Substitutions in a nanobody against a Brevibacillus TetR family regulator

Our starting design is a nanobody modelled against a TetR family transcriptional regulator from Brevibacillus, using a sequence that may be just one domain of that protein.

Here is the target: MKSEHGMDKRVKKTKIALKDSLISLMQEKDFRDISVTDIVETADVNRGTFYRHFQYKEELLDELIDEVLTDLIRSYRDPYEKVEVFRVGEMSASAIKIFEHVAAHASFYTMIIKSNALPGFQNRICLELKKLYLHELFPKDGRIKVNEDLLASYHSYALFGMIIEWVDGGYAYSPAYMADQLLSILHLRMTEPVYVNKAPVEFSEKEK

Here is the starting nanobody: EVQLVESGGGLVQAGGSLRLSCVASGIIAEDHILAWYRQPPGNERDWVATIVGKFTKYADSVKGRFTVSRDNAKNTLYLQMNSLEPEDTATYYCWDNFTDIWGQGTLVTVSS

Computed backbone of the complex, before any changes:
């Protein structure tokens, strides 16, 4: 009991150090070129410590990915998981947790968005969000005249688009501001939008 | 509890340089999103630069002149400001994005 509890705390600390080391290295090097030696030196642990937790560097990467995706799913579900009926109109911006999740894993999100260290992973995130929408949140009120896969995909990629913009812009807004903006977008009502073309095509020849 | 304390501000001639420091207490700052903002007199705070791990991003107005860096061992964020111009006059703040915690600021005055 006491020995296992002490090992659990040391195990968690060691795994955090190894995961942080891997993220730091992947911002500079292709994963294929990163050795276990690179990882342990950057994490300031010995090689034997690595092998107590992982057989291969791929297992470390998989555990890191699983941790981030698990927390992403938790953050997405947080506004609605404890209610039977979820109403976006009654939700406060403080209930939106996904931007806090991104900020808590900022080195990882910066790695995948800015350095493209895990090609295709952005689509994998969007597919996880799409799955959650389809299986847990898809509207059942009969007013929806849209193909459910297309709606779920649109919703999921639009949300991730806000994350990309935030990361690319240097995280220049707080998670609370991002949540407020997302909520405002979700509440936006445009029955008959009017757009002004700010770049109309001007041909001197269009008249003759 | 996290606190951020800026230092290094002062009066400098146009074309000069200054190095600002922001010391964090209680932060494990290795992978936090850390940023510099500035508030010119009578204006709103403007974003200046962000650092996350090894990535840096700069506002267009300071790109090429300012460099953000950090020393994780000292829990310190730096802003190296070169080729200073009078419009760089502002109170400079450091900011931790996740906690939304701000320092109290350090005044930089650039005279012509």
């Amino acid at each position: 009991m006491k020995s296992e509890h002490g090992m659990d705390k040391r195990v968690k600390k060691t795994k955090i150090a190894l995961k942080d080391s891997l993220i730091s290295l992947m911002q500079e090097k292709d994963f294929r070129d990163i050795s276990v030696t690179d990882i342990v030196e950057t994490a300031d642990v010995n090689r034997g410590t690595f092998y107590r937790h992982f057989q291969y560097k791929e297992e470390l990467l998989d555990e890191l990915i699983d941790e981030v995706l698990t927390d992403l799913i938790r953050s997405y579900r947080d506004p609605y998981e404890k209610v039977e009926v979820f109403r976006v109109g009654e939700m406060s911006a403080s209930a939106i947790k996904i931007f806090e999740h991104v900020a808590a894993h900022a080195s990882f999100y910066t790695m995948i968005i800015k350095s493209n260290a895990l090609p295709g992973f952005q689509n994998r995130i969007c597919l996880e969000l799409k799955k959650l929408y389809l299986h847990e949140l898809f509207p059942k009120d009969g007013r929806i005249k849209v193909n459910e896969d297309l709606l779920a995909s649109y919703h999921s990629y639009a949300l991730f688009g806000m994350i990309i913009e935030w990361v690319d812009g240097g995280y220049a807004y707080s998670p609370a501001y991002m949540a407020d903006q997302l909520l405002s977008i979700l509440h936006l009502r445009m029955t008959e939008p009017v757009y002004v073309n700010k770049a109309p095509v001007e041909f001197s020849e269009k008249e003759k | 509890e996290v606190q951020l304390v800026e230092s290094g501000g002062g009066l400098v001639q146009a074309g000069g340089s200054l190095r600002l420091s922001c010391v964090a207490s209680g932060i494990i700052a290795e992978d936090h999103i850390l940023a510099w903002y500035r508030q010119p007199p009578g204006n709103e705070r403007d974003w200046v630069a962000t650092i996350v791990g090894k990535f840096t991003k700069y506002a267009d107005s300071v790109k090429g002149r300012f460099t953000v860096s950090r020393d994780n061992a000292k829990n310190t964020l730096y802003l190296q400001m070169n080729s200073l111009e009078p419009e760089d006059t502002a109170t400079y703040y450091c900011w931790d994005n996740f906690t939304d915690i701000w320092g109290q600021g350090t005044l930089v005055t650039v005279s012509s």

We number each chain sequentially, without an antibody numbering scheme. Every structure and effect comes from computational prediction, and none is measured.

The nanobody lies across two neighbouring surfaces. One is the target's loop from Gly170 to Ser174, whose backbone forms hydrogen bonds with the binder's Tyr37, Thr50 and Asn97, while the binder's Trp47 and Trp95 rest against it. The other is helical, including the target's Ala103 to Lys114, and meets the binder's Ile33, Val52, Phe55 and Phe98. Further out, the binder's Asp31 and Lys54 face the target's Asp20 and Glu28.

At each step we make one substitution in the best design so far, which we call the reference.

Step 1. One would expect the K54L variant to bind about as tightly as the reference. Lys54, in CDR2, lies against the target's Glu28 and forms a salt bridge with it. Leucine has no charge and only grazes Ser24, Gln27 and Glu28. That bridge apparently contributes little, as is common for ion pairs exposed to water. The reference stays.

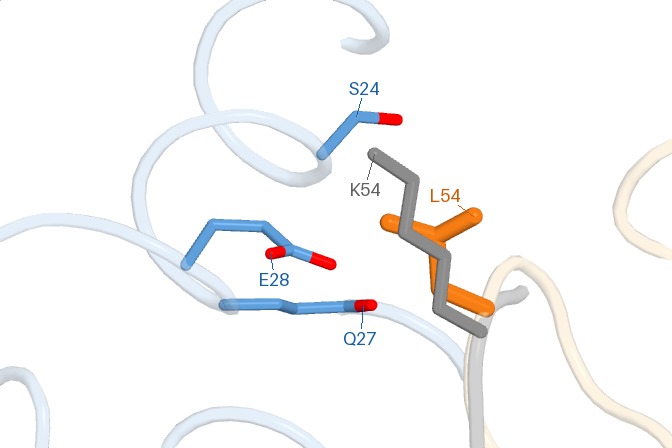
K54L beside the target's Ser24, Gln27 and Glu28, with the old side chain gray, the new one orange and target residues blue. Dashes in these pictures mark polar contacts in a single prediction; a bond that most other predictions lack is treated as absent in the text.

Step 2. N97Y, in CDR3, is expected to lower affinity. Asn97 hydrogen-bonds to the backbone of the target's Tyr171 and Tyr173. Tyrosine keeps the bond to Tyr171 and leans on that residue, but gives up the other. The binder's Trp95 also loses Ala172 and Tyr173, and its Phe98 loses Ala103, suggesting that the ring crowds its neighbours away. We keep asparagine.

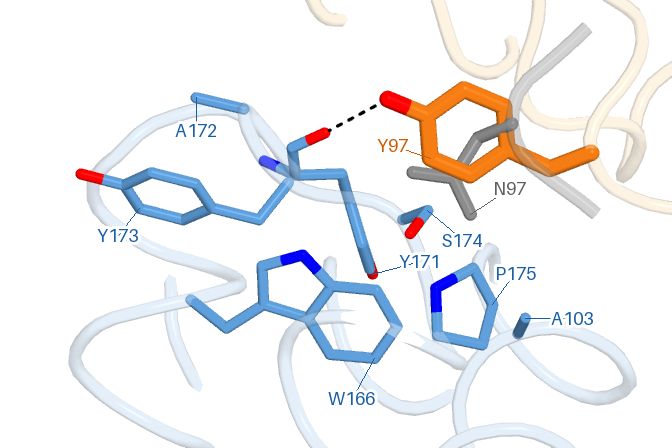
N97Y with the target's Ala103, Trp166 and Tyr171 to Pro175.

Step 3. With K57H, the predicted interaction is preserved. Lys57, in CDR2, touches the target's Gly170 but sits near the like charge of Lys114. Histidine, mostly neutral, contacts both and hydrogen-bonds to the backbone of Val167. Meanwhile the binder's Lys54 loses Glu28. The changes bring no net advantage, so Lys57 remains.

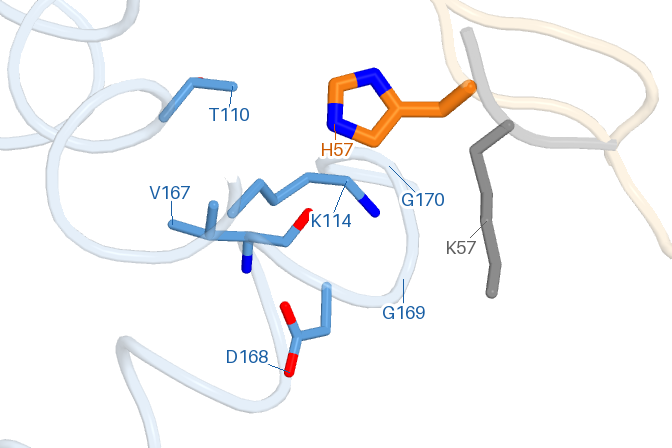
K57H with the target's Thr110, Lys114 and Val167 to Gly170.

Step 4. The K54R variant should, by prediction, bind much as the reference does. Arginine retains the positive charge, yet makes no salt bridge with the target's Glu28, only brushing it, Ser24 and Gln27. Again the bridge seems dispensable, and we leave the reference alone.

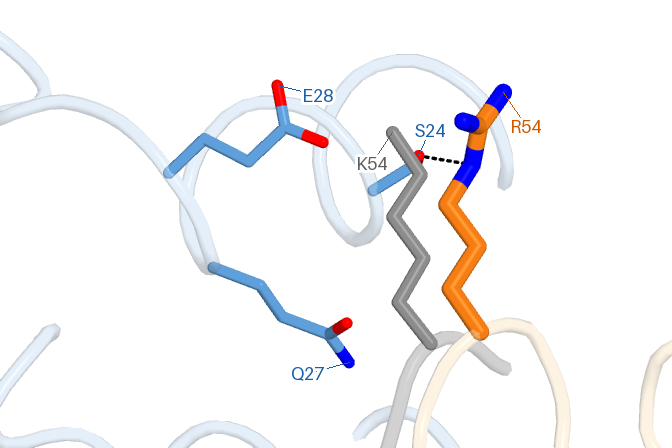
K54R near the target's Ser24, Gln27 and Glu28.

Step 5. I33L, in CDR1, is expected to lower affinity sharply. Ile33 nestles against the target's Ala103, Ala106 and Tyr171, linking the helical surface to the loop. With leucine, the model cannot place the nanobody reliably, so we have no new contacts to read. Leucine is the same size but branches one carbon further out, which suggests that shape matters here. Isoleucine stays.

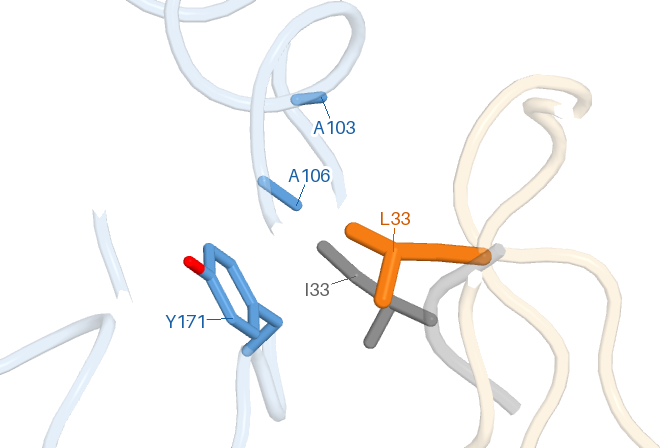
I33L with the target's Ala103, Ala106 and Tyr171.

Step 6. With F55L, the computed interaction is greatly weakened. Phe55, in CDR2, spreads across the target's Gln27, Thr110, Lys114 and Ser115. The leucine variant yields no trustworthy binding geometry. Perhaps a smaller side chain without a flat face cannot cover this patch. We discard the substitution.

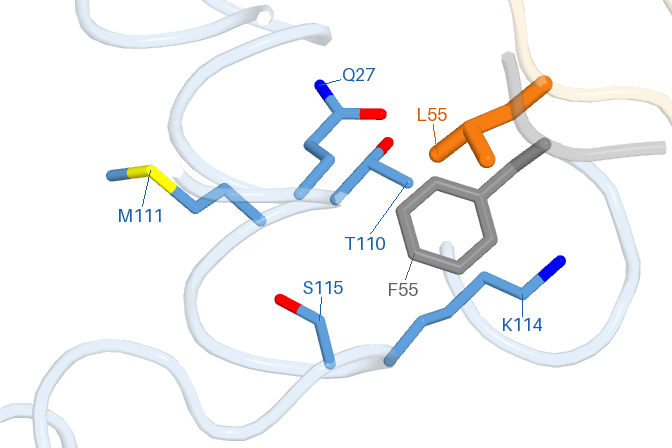
F55L with the target's Gln27, Thr110, Met111, Lys114 and Ser115.

Step 7. One would expect the I33F variant to bind far more weakly than the reference. Once more the placement becomes uncertain. A rigid ring is plausibly too bulky for the space isoleucine fills among the target's Ala103, Ala106 and Tyr171, so hydrophobicity alone seems insufficient. Ile33 remains.

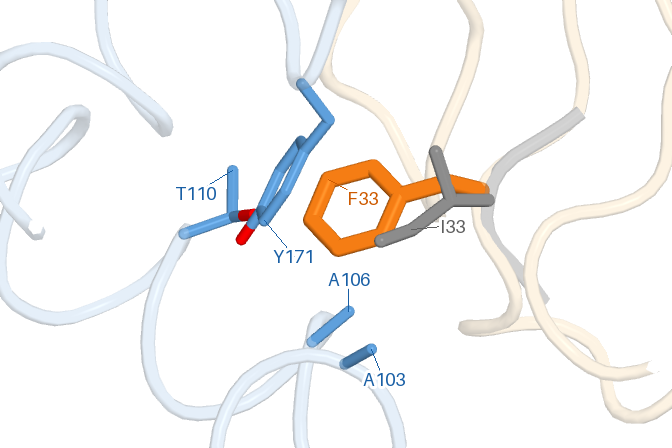
I33F, laid onto the earlier design's pose, with the target's Ala103, Ala106, Thr110 and Tyr171.

Step 8. N97D is predicted to cause a large drop in affinity, and no dependable complex emerges. Aspartate has nearly the shape of asparagine, but replaces the amide's hydrogen-bond donor with a charged oxygen. It would probably be a poor partner for backbone carbonyls around the target's Tyr171 and Tyr173, and costly to bury. We retain Asn97.

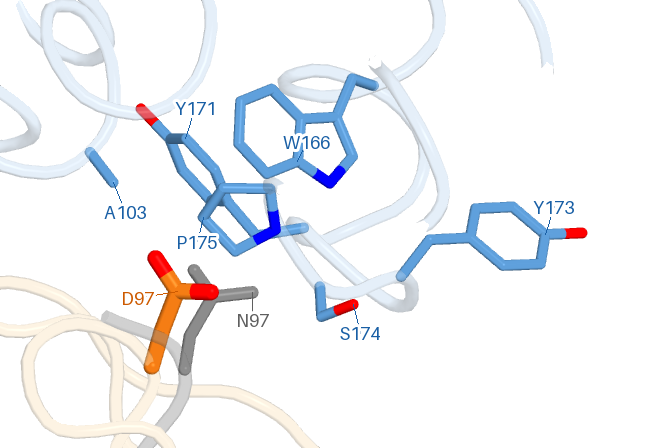
N97D, laid onto the earlier design's pose, with the target's Trp166, Tyr171, Tyr173 and their neighbours.

Step 9. With F55W, the modelled interaction is strengthened. Tryptophan keeps the target's Thr110 and Lys114, and trades Gln27 and Ser115 for Gly170 and Tyr171. The larger ring thus spans helix and loop, a likely source of the gain. Elsewhere, the binder's Asp100 reaches Ser174, its Lys57 no longer sits close to Lys114, and its Lys54 draws back from Glu28. This variant becomes the reference.

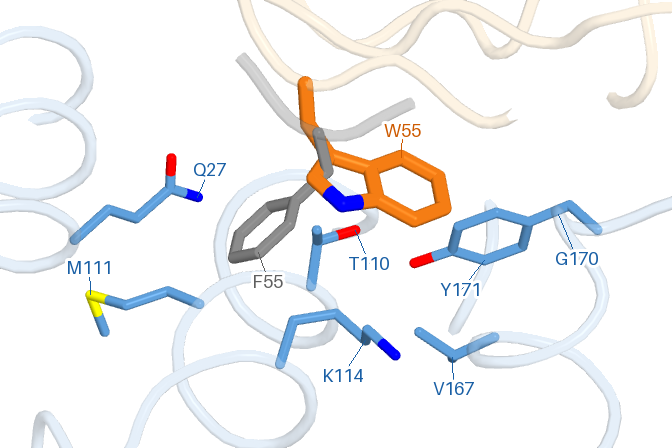
F55W with the target's Thr110, Lys114, Gly170, Tyr171 and nearby residues.

Step 10. One would expect K54L, now alongside Trp55, to bind about as tightly as the reference. Lysine here only skims the target's Ser24, and leucine does the same. With little to lose or gain, we keep Lys54.

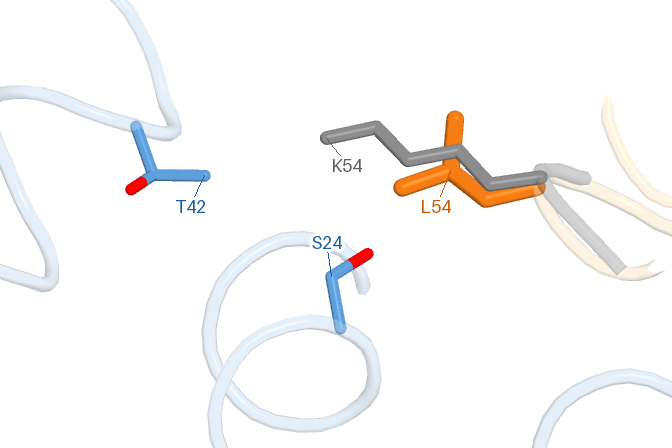
K54L near the target's Ser24 and Thr42.

Step 11. D31Y, in CDR1, is expected to leave affinity essentially intact. In this reference, Asp31 hydrogen-bonds to the target's Ser107 but lies near the negative Asp20. Tyrosine removes both the repulsion and the bond, making only glancing contact with Asp20, Ala106 and Ser107. The two effects may cancel, and the reference is unchanged.

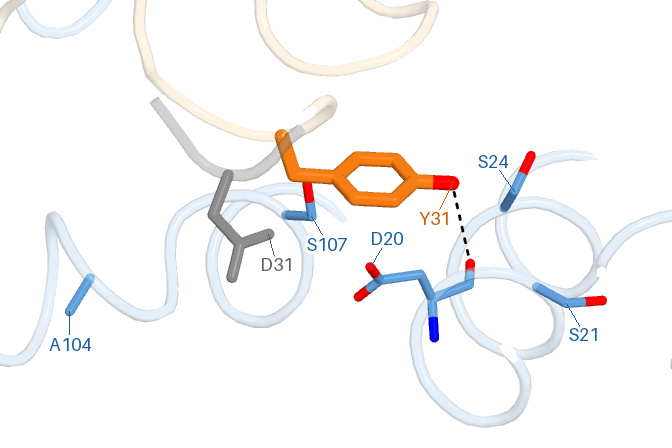
D31Y with the target's Asp20, Ser21, Ser24, Ala104 and Ser107.

Step 12. With F98Q, the predicted interaction grows stronger. Phe98, in CDR3, rests on the target's Ala103 and Ala104. Glutamine lets go of Ala104 but stays against Ala103 and hydrogen-bonds to its backbone. Small alanines can leave backbone accessible, so an amide may suit this spot better than a ring. We carry Gln98 forward with Trp55.

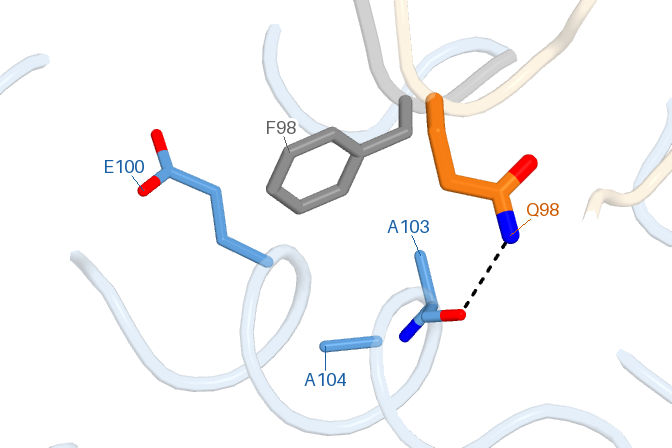
F98Q with the target's Glu100, Ala103 and Ala104.

Step 13. The N97F variant is expected to bind much more weakly than the reference. Phenylalanine touches the target's Ala103, Trp166, Ser174 and Pro175, but the hydrogen bonds to Tyr171 and Tyr173 disappear. The binder's Trp95 also comes away from Ala172, Tyr173 and Ser174. As with tyrosine, a ring seems to disrupt the grip on the loop. Asparagine stays.

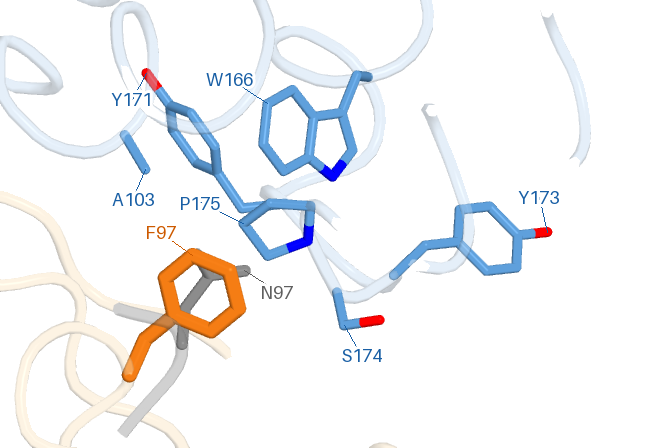
N97F with the target's Ala103, Trp166, Tyr171 and Tyr173 to Pro175.

Step 14. I33S is expected to reduce affinity. Serine still reaches the target's Tyr171, but not Ala103 or Ala106. The binder's Gln98 loses its hydrogen bond, and its Glu30 approaches the like charge of Asp20. New contacts from the binder's Asp31 and Val52 to Ser107 do not compensate. Serine probably underfills the space, though it is tolerated better than leucine or phenylalanine. We keep Ile33.

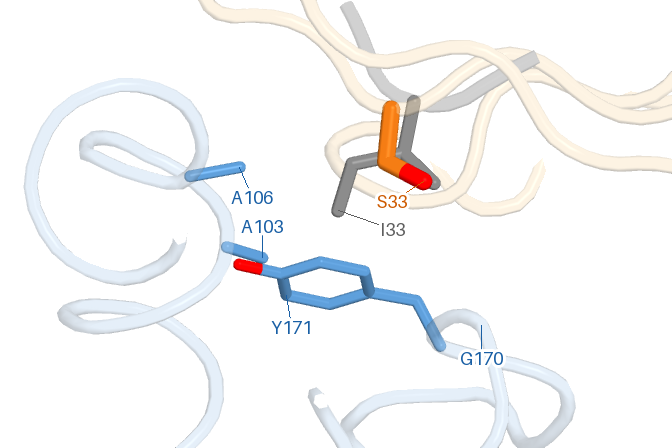
I33S with the target's Ala103, Ala106, Gly170 and Tyr171.

Step 15. With W95M, the computed interaction is weakened. Trp95, in CDR3, lies along the target's Ala172, Tyr173 and Ser174, whereas methionine finds no consistent contact. The binder's Trp47 picks up Gly170, but a slender, flexible chain seems unable to replace the broad ring. Tryptophan remains.

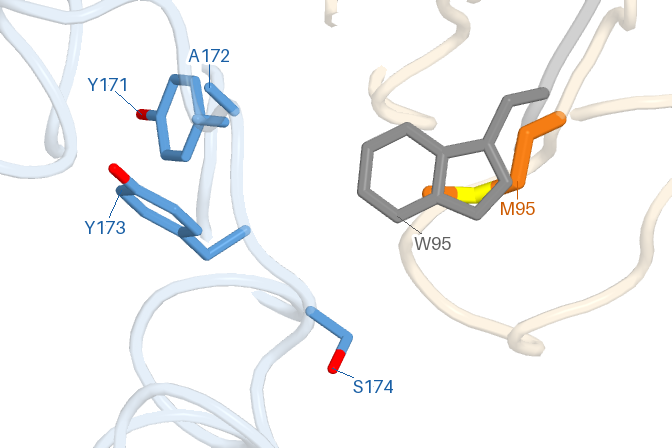
W95M with the target's Tyr171 to Ser174.

Step 16. One would expect K54L, on the design carrying Trp55 and Gln98, to bind about as tightly as the reference. Here Lys54 does form its salt bridge with the target's Glu28, while leucine merely grazes Ser24. The bridge comes and goes between models, and removing it again makes little difference. The reference stands.

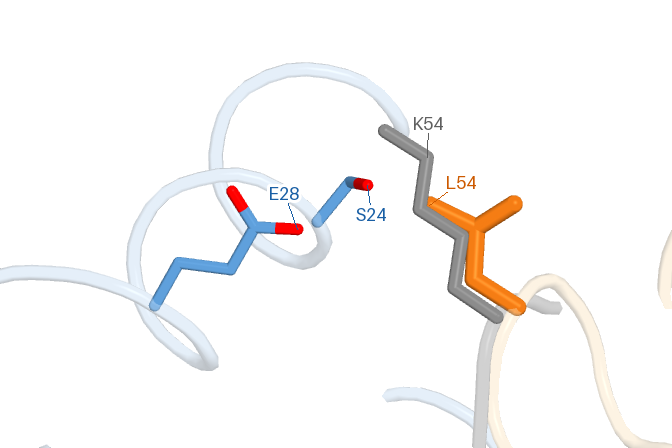
K54L with the target's Ser24 and Glu28.

Step 17. D31K is expected to raise affinity. In this reference, Asp31 has only marginal contact with the target's Ala103, Ala104, Ala106 and Ser107. Lysine reverses the charge and forms a salt bridge with Asp20. Since neutral tyrosine brought no gain earlier, the likely benefit is the new attraction, beyond simply removing an acid. We adopt Lys31.

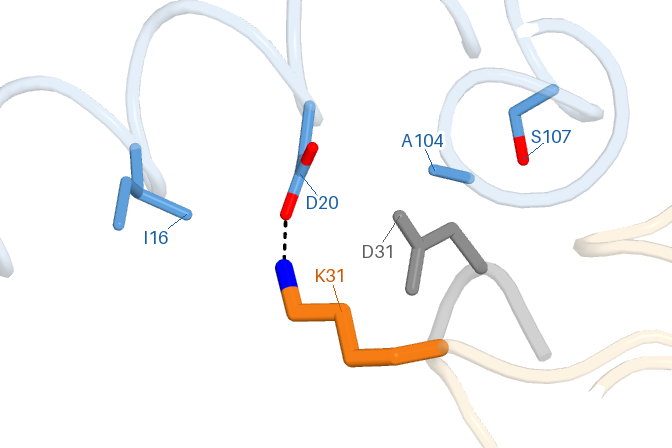
D31K with the target's Ile16, Asp20, Ala104 and Ser107.

The best design therefore carries D31K, F55W and F98Q. It is predicted to bind far better than the start, with a confidently modelled interface.

Here is its sequence: EVQLVESGGGLVQAGGSLRLSCVASGIIAEKHILAWYRQPPGNERDWVATIVGKWTKYADSVKGRFTVSRDNAKNTLYLQMNSLEPEDTATYYCWDNQTDIWGQGTLVTVSS

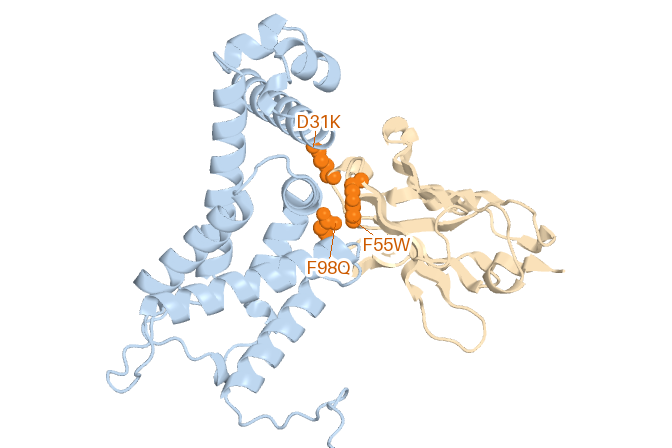
The whole final complex, with the target pale blue, the binder pale orange and the side chains that differ from the start as orange spheres.

So what does this target want? The predictions favor a close grip on its Gly170 to Ser174 loop, with a small, neutral amide at binder position 97 bonding to the backbone and tryptophan at 95 lying alongside. The binder's Tyr37, Trp47, Thr50 and Val52 support this interface, though we never vary them. Between helix and loop, the predictions favor isoleucine at 33 and a large aromatic at 55, preferably tryptophan. They also favor glutamine at 98, reaching the backbone of the target's Ala103, and lysine at 31, opposite its Asp20. Positions 54 and 57 tolerate the alternatives tried. What they disfavor is a ring or negative charge at 97, a changed size or branching at 33, and smaller, non-aromatic side chains at 55 and 95.